The target was bacterial ribonuclease H.

Target sequence: MDQSTGEPSPTRPTTQVKLYTDGACSGNPGPGGWGCILKHPASGAEKEFSGGARETTNNQMELQAVISGLEALQRPARVEVVTDSVYVAKGSAEWLPNWKRNNWRRREGKSWKPVKNLELWQRLDELLARHDVTFTVVKGHSGHPENERCDELAVAAIEQFR

Starting minibinder sequence: QMSREERAALRRGREILAEYRRSGQPEGAEYAARLLRRHRKAPPGERLQIFRYVEEIFDVFPA

Predicted structure:
Amino acid sequence: MDQSTGEPSPTRPTTQVKLYTDGACSGNPGPGGWGCILKHPASGAEKEFSGGARETTNNQMELQAVISGLEALQRPARVEVVTDSVYVAKGSAEWLPNWKRNNWRRREGKSWKPVKNLELWQRLDELLARHDVTFTVVKGHSGHPENERCDELAVAAIEQFR
Amino acid sequence: QMSREERAALRRGREILAEYRRSGQPEGAEYAARLLRRHRKAPPGERLQIFRYVEEIFDVFPA
């Protein structure tokens, strides 16, 4: 007997938000910073966040910018993440499903190894499940004022972590 | 003349504005006040959407 039971779909969030992000690092690894801006386009409301770490990488700061921006939302939202990080966007869309299917391991030669940046990716996965997130990749330094501001925030944060 | 639903939503919007002011959140208060002023000139079909925006910034955006 083949039974298919559909559970009711959860109510999709209706609040639309944009999250702009950028990460920067003064070495790879080395001191790094991240910046992000949440914007509610319908009202013009926005909020800036930033932070950093003494020993990090550019990809880790790009991930942290998205994580911190999503964590700041008080309730689920429909979020367009605007980033110049192909790593974050492709990781979220293309790699993450496979990593979850393989219990957060990747094939390396004849052995299985943990996914790089595992804890950051696991945290982002939780946030992607909570919110309705899409990623828009922009070209860096191409006249995107909010992303340019995020870069300024990230670079300024580096100085606090040298 | 506003409907019963619109009047209830306006009351919620005013309560949000008062809460922003009471809690010392001037940016939230400014956005909420601006939106509430906007409803006075809005066509009747757009008032509820304006009040929804006030609720959205209060409920979703960081304090």

All structures and outcomes described here were predicted by computation rather than measured in an assay.

## Mutant 1

When binder tyrosines 31 and 53 were both changed to phenylalanine, the predicted verdict for binding was severe impairment. In the parent, the best design so far, Tyr31 of helix 2 lay against target Gly44 and Ala45, and Tyr53 of helix 3 against target His40 and Ala42. Without their hydroxyls, the binder could not be placed reliably.

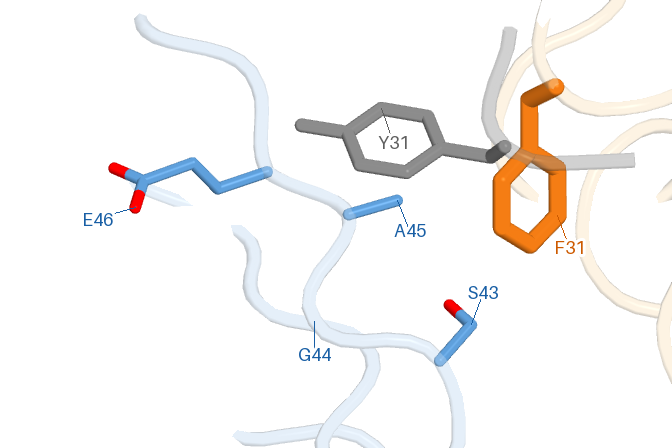
Tyrosine 31 to phenylalanine, with the old side chain in gray, the new in orange and target Ser43 to Glu46 in blue. Throughout, dashed lines are the polar contacts of just the one model drawn; a bond that most other predictions lack is treated as absent in the text.

## Mutant 2

Predicted affinity was reduced after changing binder aspartate 59 to leucine and phenylalanine 61 to tyrosine. Asp59 had only grazed target Gln74 and Arg75, whereas Phe61, in the terminal loop, had nestled among target Val17, Leu38, Lys39, His40, Ala45 and Glu46. No dependable pose emerged to show what either replacement did.

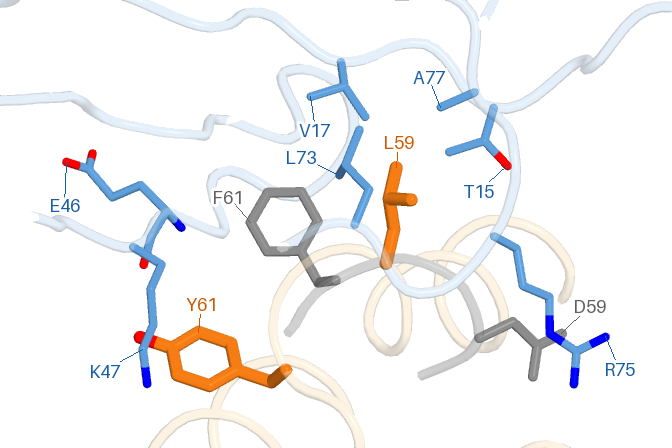
Aspartate 59 to leucine and phenylalanine 61 to tyrosine, overlaid on the parent's pose near target Val17, Glu46 and Arg75.

## Mutant 3

The tyrosine 31 to phenylalanine mutant, set against the parent, was predicted to be a far weaker binder. Packing on target Gly44 and Ala45 gave way to an uncertain placement. Since the ring remained, the hydroxyl appeared to matter in this parent, although no hydrogen bond explained why.

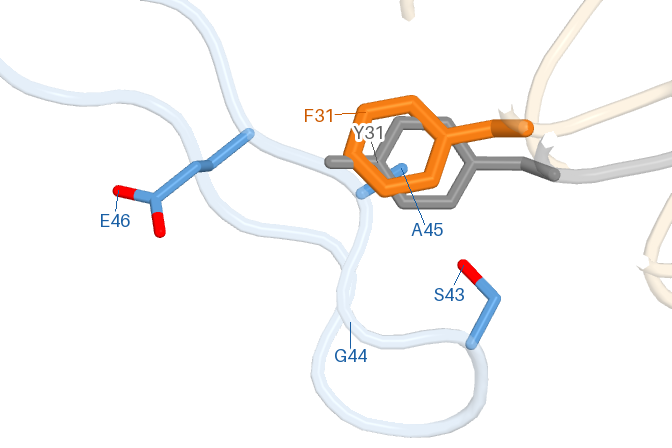
Tyrosine 31 to phenylalanine beside target Gly44 and Ala45.

## Mutant 4

With binder valine 60 changed to isoleucine and alanine 63 to leucine, the modelled complex bound less tightly than the parent's. Ile60 kept valine's contacts with target Thr15 and Gln74 and added Arg75. Leu63 met target Ala45, while the backbone hydrogen bond to target Lys47 passed from binder residue 63 to Pro62. Binder Phe61 lost its packing on target Ala45 and Glu46, a possible cause that could not be assigned to either substitution.

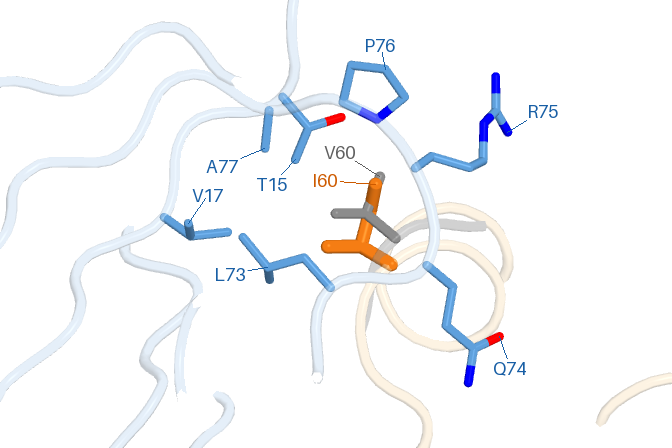
Valine 60 to isoleucine near target Thr15, Gln74 and Arg75.

## Mutant 5

The computed interaction of the tyrosine 31 to glutamate mutant lost much of the parent's strength, and no credible pose was found. A charged carboxylate was presumably a poor replacement for a ring resting on the small target residues Gly44 and Ala45.

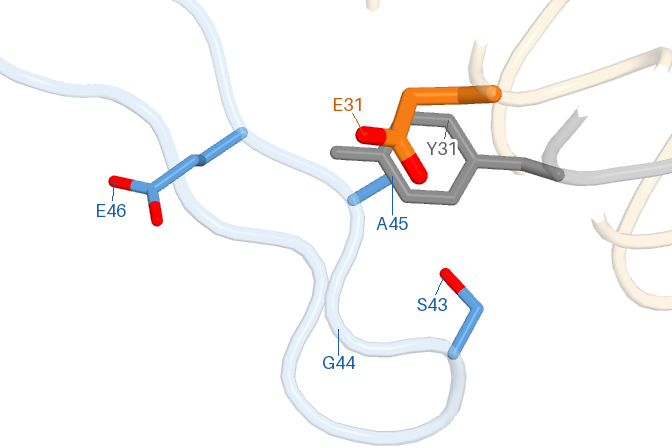
Tyrosine 31 to glutamate beside target Ser43, Gly44 and Ala45.

## Mutant 6

When binder phenylalanine 61 to tyrosine was introduced alone, predicted binding was greatly impaired. The pose became uncertain, suggesting that the site lined by target Val17 and Leu38 could not accommodate an added hydroxyl. Mutant 2 had suffered less with the same substitution, but neither offered a reliable structure to explain the difference.

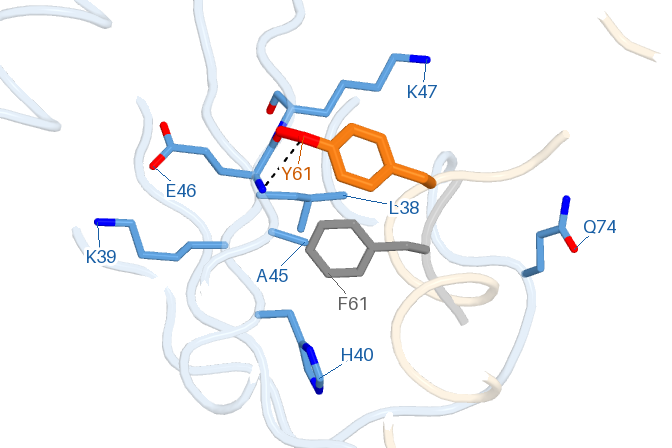
Phenylalanine 61 to tyrosine among target Leu38, His40 and Ala45.

## Mutant 7

Affinity after changing binder aspartate 59 to glutamate was predicted to fall. Where aspartate had merely brushed target Gln74 and Arg75, the longer glutamate packed against Arg75 and formed a salt bridge with it. These apparently favorable contacts did not explain the loss.

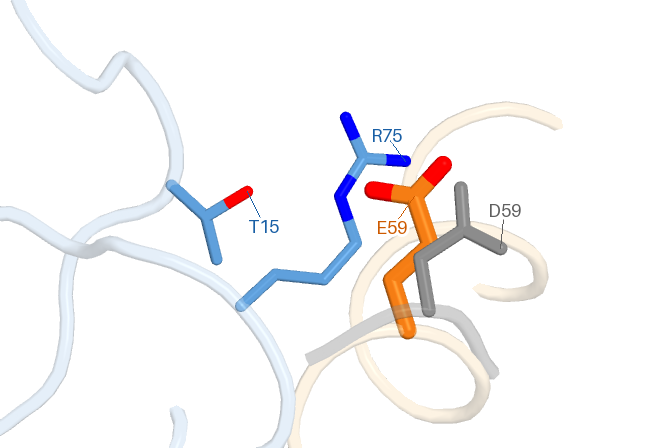
Aspartate 59 to glutamate with target Thr15 and Arg75.

## Mutant 8

Compared with the parent, the phenylalanine 61 to glutamine mutant was a much weaker binder in the prediction. It had no trustworthy pose, probably because a flexible polar amide could not reproduce the ring's broad packing on target Val17, Leu38 and their neighbors.

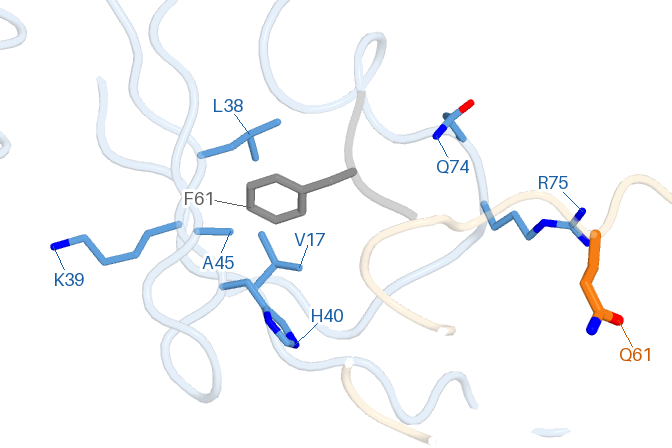
Phenylalanine 61 to glutamine, overlaid on the parent's pose among target Val17, Leu38 and His40.

## Mutant 9

The complex of the valine 60 to histidine mutant was predicted to hold far less tightly than the parent's. Val60, at the end of binder helix 3, had packed on target Thr15 and shared a backbone hydrogen bond with target Gln74. The mutant could not be positioned with confidence, perhaps because the larger, polar ring disturbed this close approach.

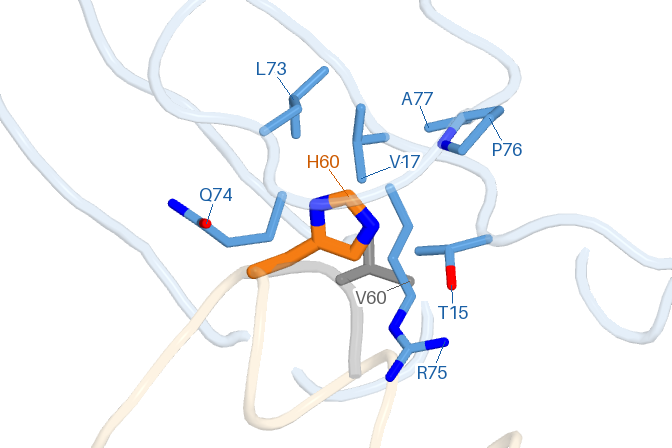
Valine 60 to histidine near target Thr15 and Gln74.

## Mutant 10

With binder tyrosine 31 changed to tryptophan and phenylalanine 61 to valine, the modelled interaction weakened sharply against the parent. Both original rings had touched target Ala45, and no reliable pose survived their replacement. Valine may have underfilled its site or tryptophan crowded its own, but the effects could not be separated.

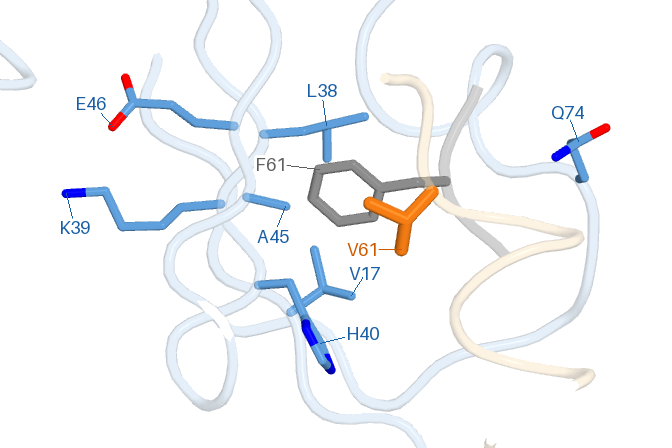
Phenylalanine 61 to valine, overlaid on the parent's pose among target Val17, Leu38 and Ala45.

## Mutant 11

When binder glutamate 56 to serine and valine 60 to histidine were introduced, the computed verdict was severe impairment, with an unresolved pose. Serine was probably too short to preserve glutamate's packing on target Thr15 and hydrogen bond to target His40. However, His60 alone had caused a large loss, so the cost of Ser56 remained unknown.

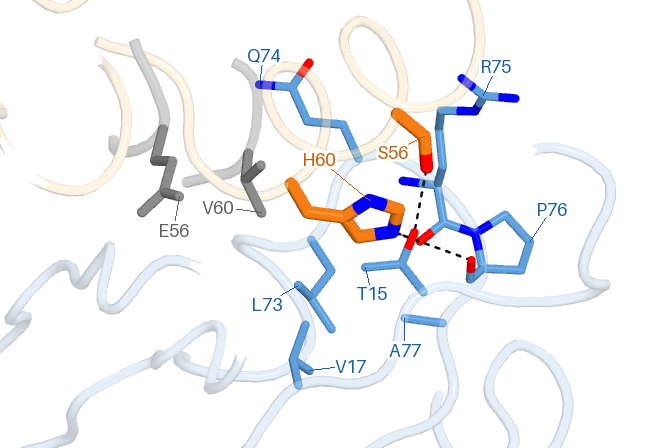
Valine 60 to histidine and glutamate 56 to serine, with target Thr15, Gln74 and Arg75.

## Mutant 12

Predicted affinity after changing binder glycine 28 to tyrosine was greatly improved. Glycine, in helix 2, had made no lasting contact; tyrosine lightly touched target Glu46 and Lys47, and binder Val60 gained packing on target Arg75. These modest additions hardly explained so large a gain, though replacing a flexible glycine may also have steadied the helix. This mutant replaced the starting design as the parent.

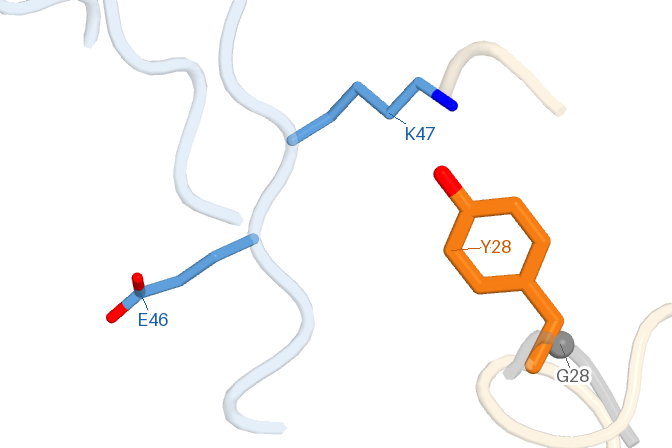
Glycine 28 to tyrosine beside target Glu46 and Lys47.

## Mutant 13

The tyrosine 53 to glutamine mutant, set against the new parent, was expected to bind far more weakly. Tyrosine had packed on target Ala42, and glutamine reached both Ala42 and His40. Elsewhere, however, target Arg75 lost a salt bridge to binder Asp59 and its packing with binder Val60, suggesting that the ring had helped to position helix 3.

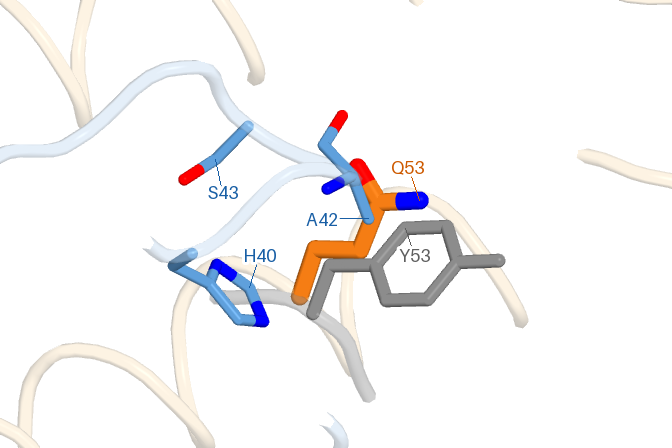
Tyrosine 53 to glutamine near target His40, Ala42 and Ser43.

## Mutant 14

The modelled complex of the phenylalanine 58 to glutamate mutant bound much less tightly than the parent's. Residue 58 kept its backbone hydrogen bond to target Gln74, but binder Asp59 and Val60 again lost their interactions with target Arg75, despite gains at target Gly44 and Ala45. The phenyl ring may therefore have supported the binder's own structure.

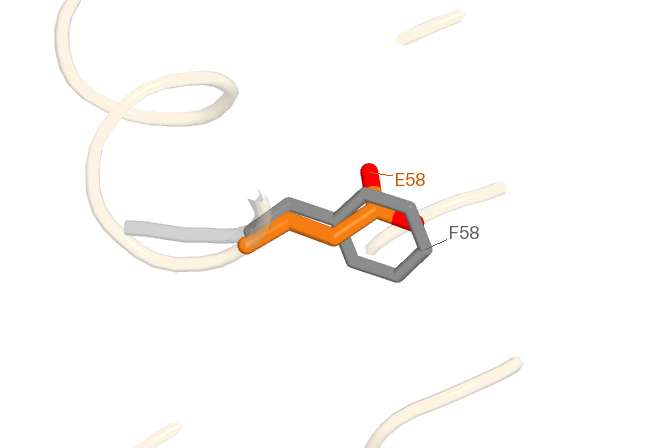
Phenylalanine 58 to glutamate, with no target residue close enough to draw.

## Mutant 15

The predicted interaction of the arginine 38 to tryptophan mutant lost considerable strength against the parent. Arginine, in binder helix 2, had skimmed target Ala42, whereas tryptophan made no persistent contact. Binder Tyr28 and Tyr31 gained contacts, but Leu35, Phe58 and Val60 lost theirs with target Ser43, Gln74 and Thr15, respectively, as though the binder had shifted unfavorably.

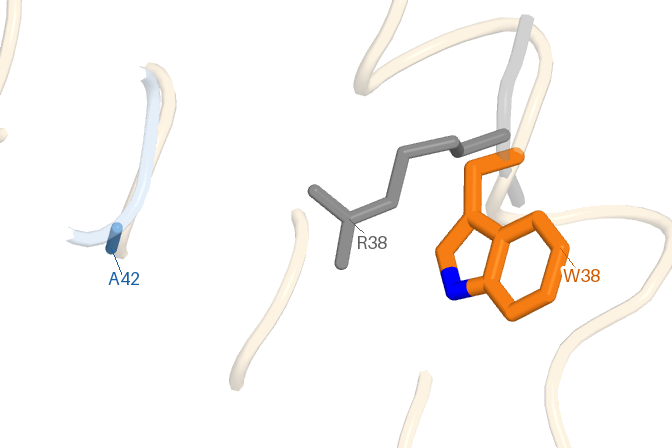
Arginine 38 to tryptophan near target Ala42.

## Mutant 16

When binder alanine 63 was changed to tyrosine, the prediction was impaired binding. Both residues only brushed target Lys47, so the ring added no evident packing. The salt bridge between binder Asp59 and target Arg75 disappeared, which may have contributed.

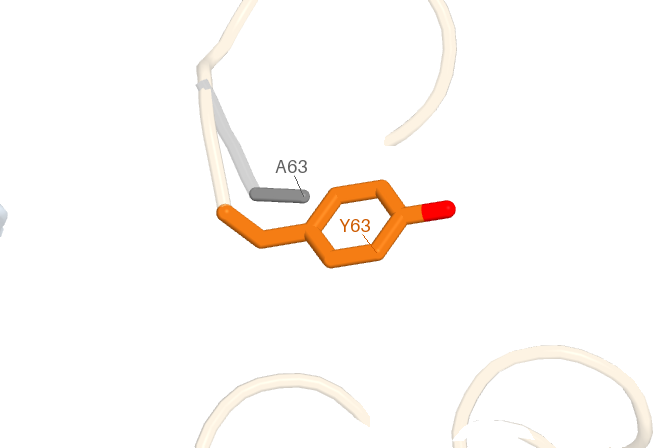
Alanine 63 to tyrosine, with no target residue near enough to show.

## Mutant 17

Computed affinity improved after changing binder isoleucine 57 to leucine. Both side chains rested on target Ser43, but binder Phe61 now also packed against target Lys47. Leucine, which generally suits helices better, may have eased the seating of helix 3 and the following loop. This mutant became the parent.

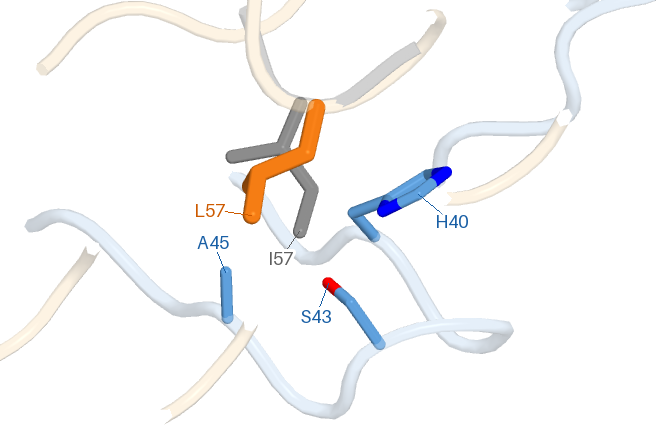
Isoleucine 57 to leucine near target His40, Ser43 and Ala45.

## Mutant 18

The mutant combining tyrosine 31 to alanine with arginine 37 to glutamate was predicted to be a stronger binder than the parent. Tyr31 had covered target Ser43, Gly44 and Ala45, whereas alanine touched only Ser43. Binder Tyr28 now packed on target Ala45, perhaps taking over the lost ring's role, and binder Leu57 left target Ser43. Residue 37 made no steady target contact before or after. Neither substitution could be credited alone, and both were retained.

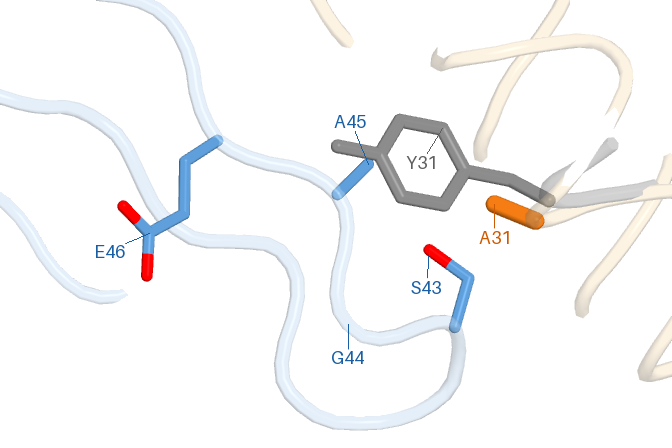
Tyrosine 31 to alanine beside target Ser43, Gly44 and Ala45.

## The resulting design

Mutant 18 was the best design overall, with a confidently modelled interface and far better predicted binding than the start. It carried glycine 28 to tyrosine, tyrosine 31 to alanine, arginine 37 to glutamate and isoleucine 57 to leucine.

Final sequence: QMSREERAALRRGREILAEYRRSGQPEYAEAAARLLERHRKAPPGERLQIFRYVEELFDVFPA

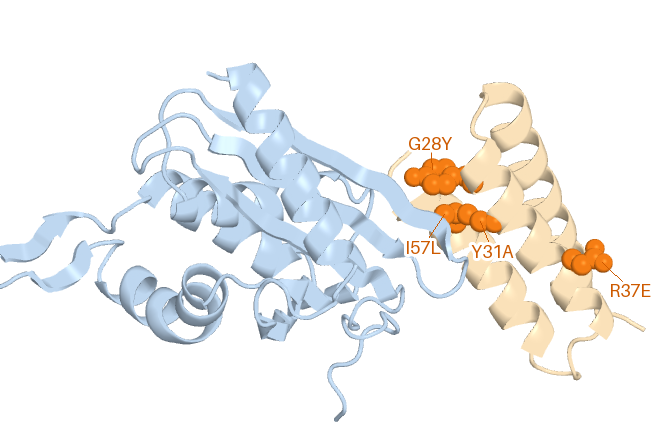
The final complex, with the target in pale blue, the binder in pale orange and side chains differing from the start as orange spheres.

## What the predictions favored

The predictions favored an interface built on the end of binder helix 3 and its following loop. Position 61 called for phenylalanine against target Val17, Leu38 and His40, with Pro62 alongside on target Leu38, Phe49 and Ala72. The backbones of binder residues 58, 60 and 61 hydrogen bonded to target Gln74, and binder Glu56, never varied alone, bonded to target His40. The preferred supporting side chains were aromatic at 53 and 58, leucine at 57, the shorter acid at 59, compact valine at 60 and small alanine at 63.

On binder helix 2, the predictions favored tyrosine at 28 and arginine over tryptophan at 38. Position 31 seemed to depend on context: phenylalanine and glutamate were costly in the starting design, whereas alanine was accepted alongside Tyr28, Glu37 and Leu57. The changes to avoid in the binder were polar groups at 61, histidine at 60, bulk at 63 and polar replacements for the rings at 53 and 58.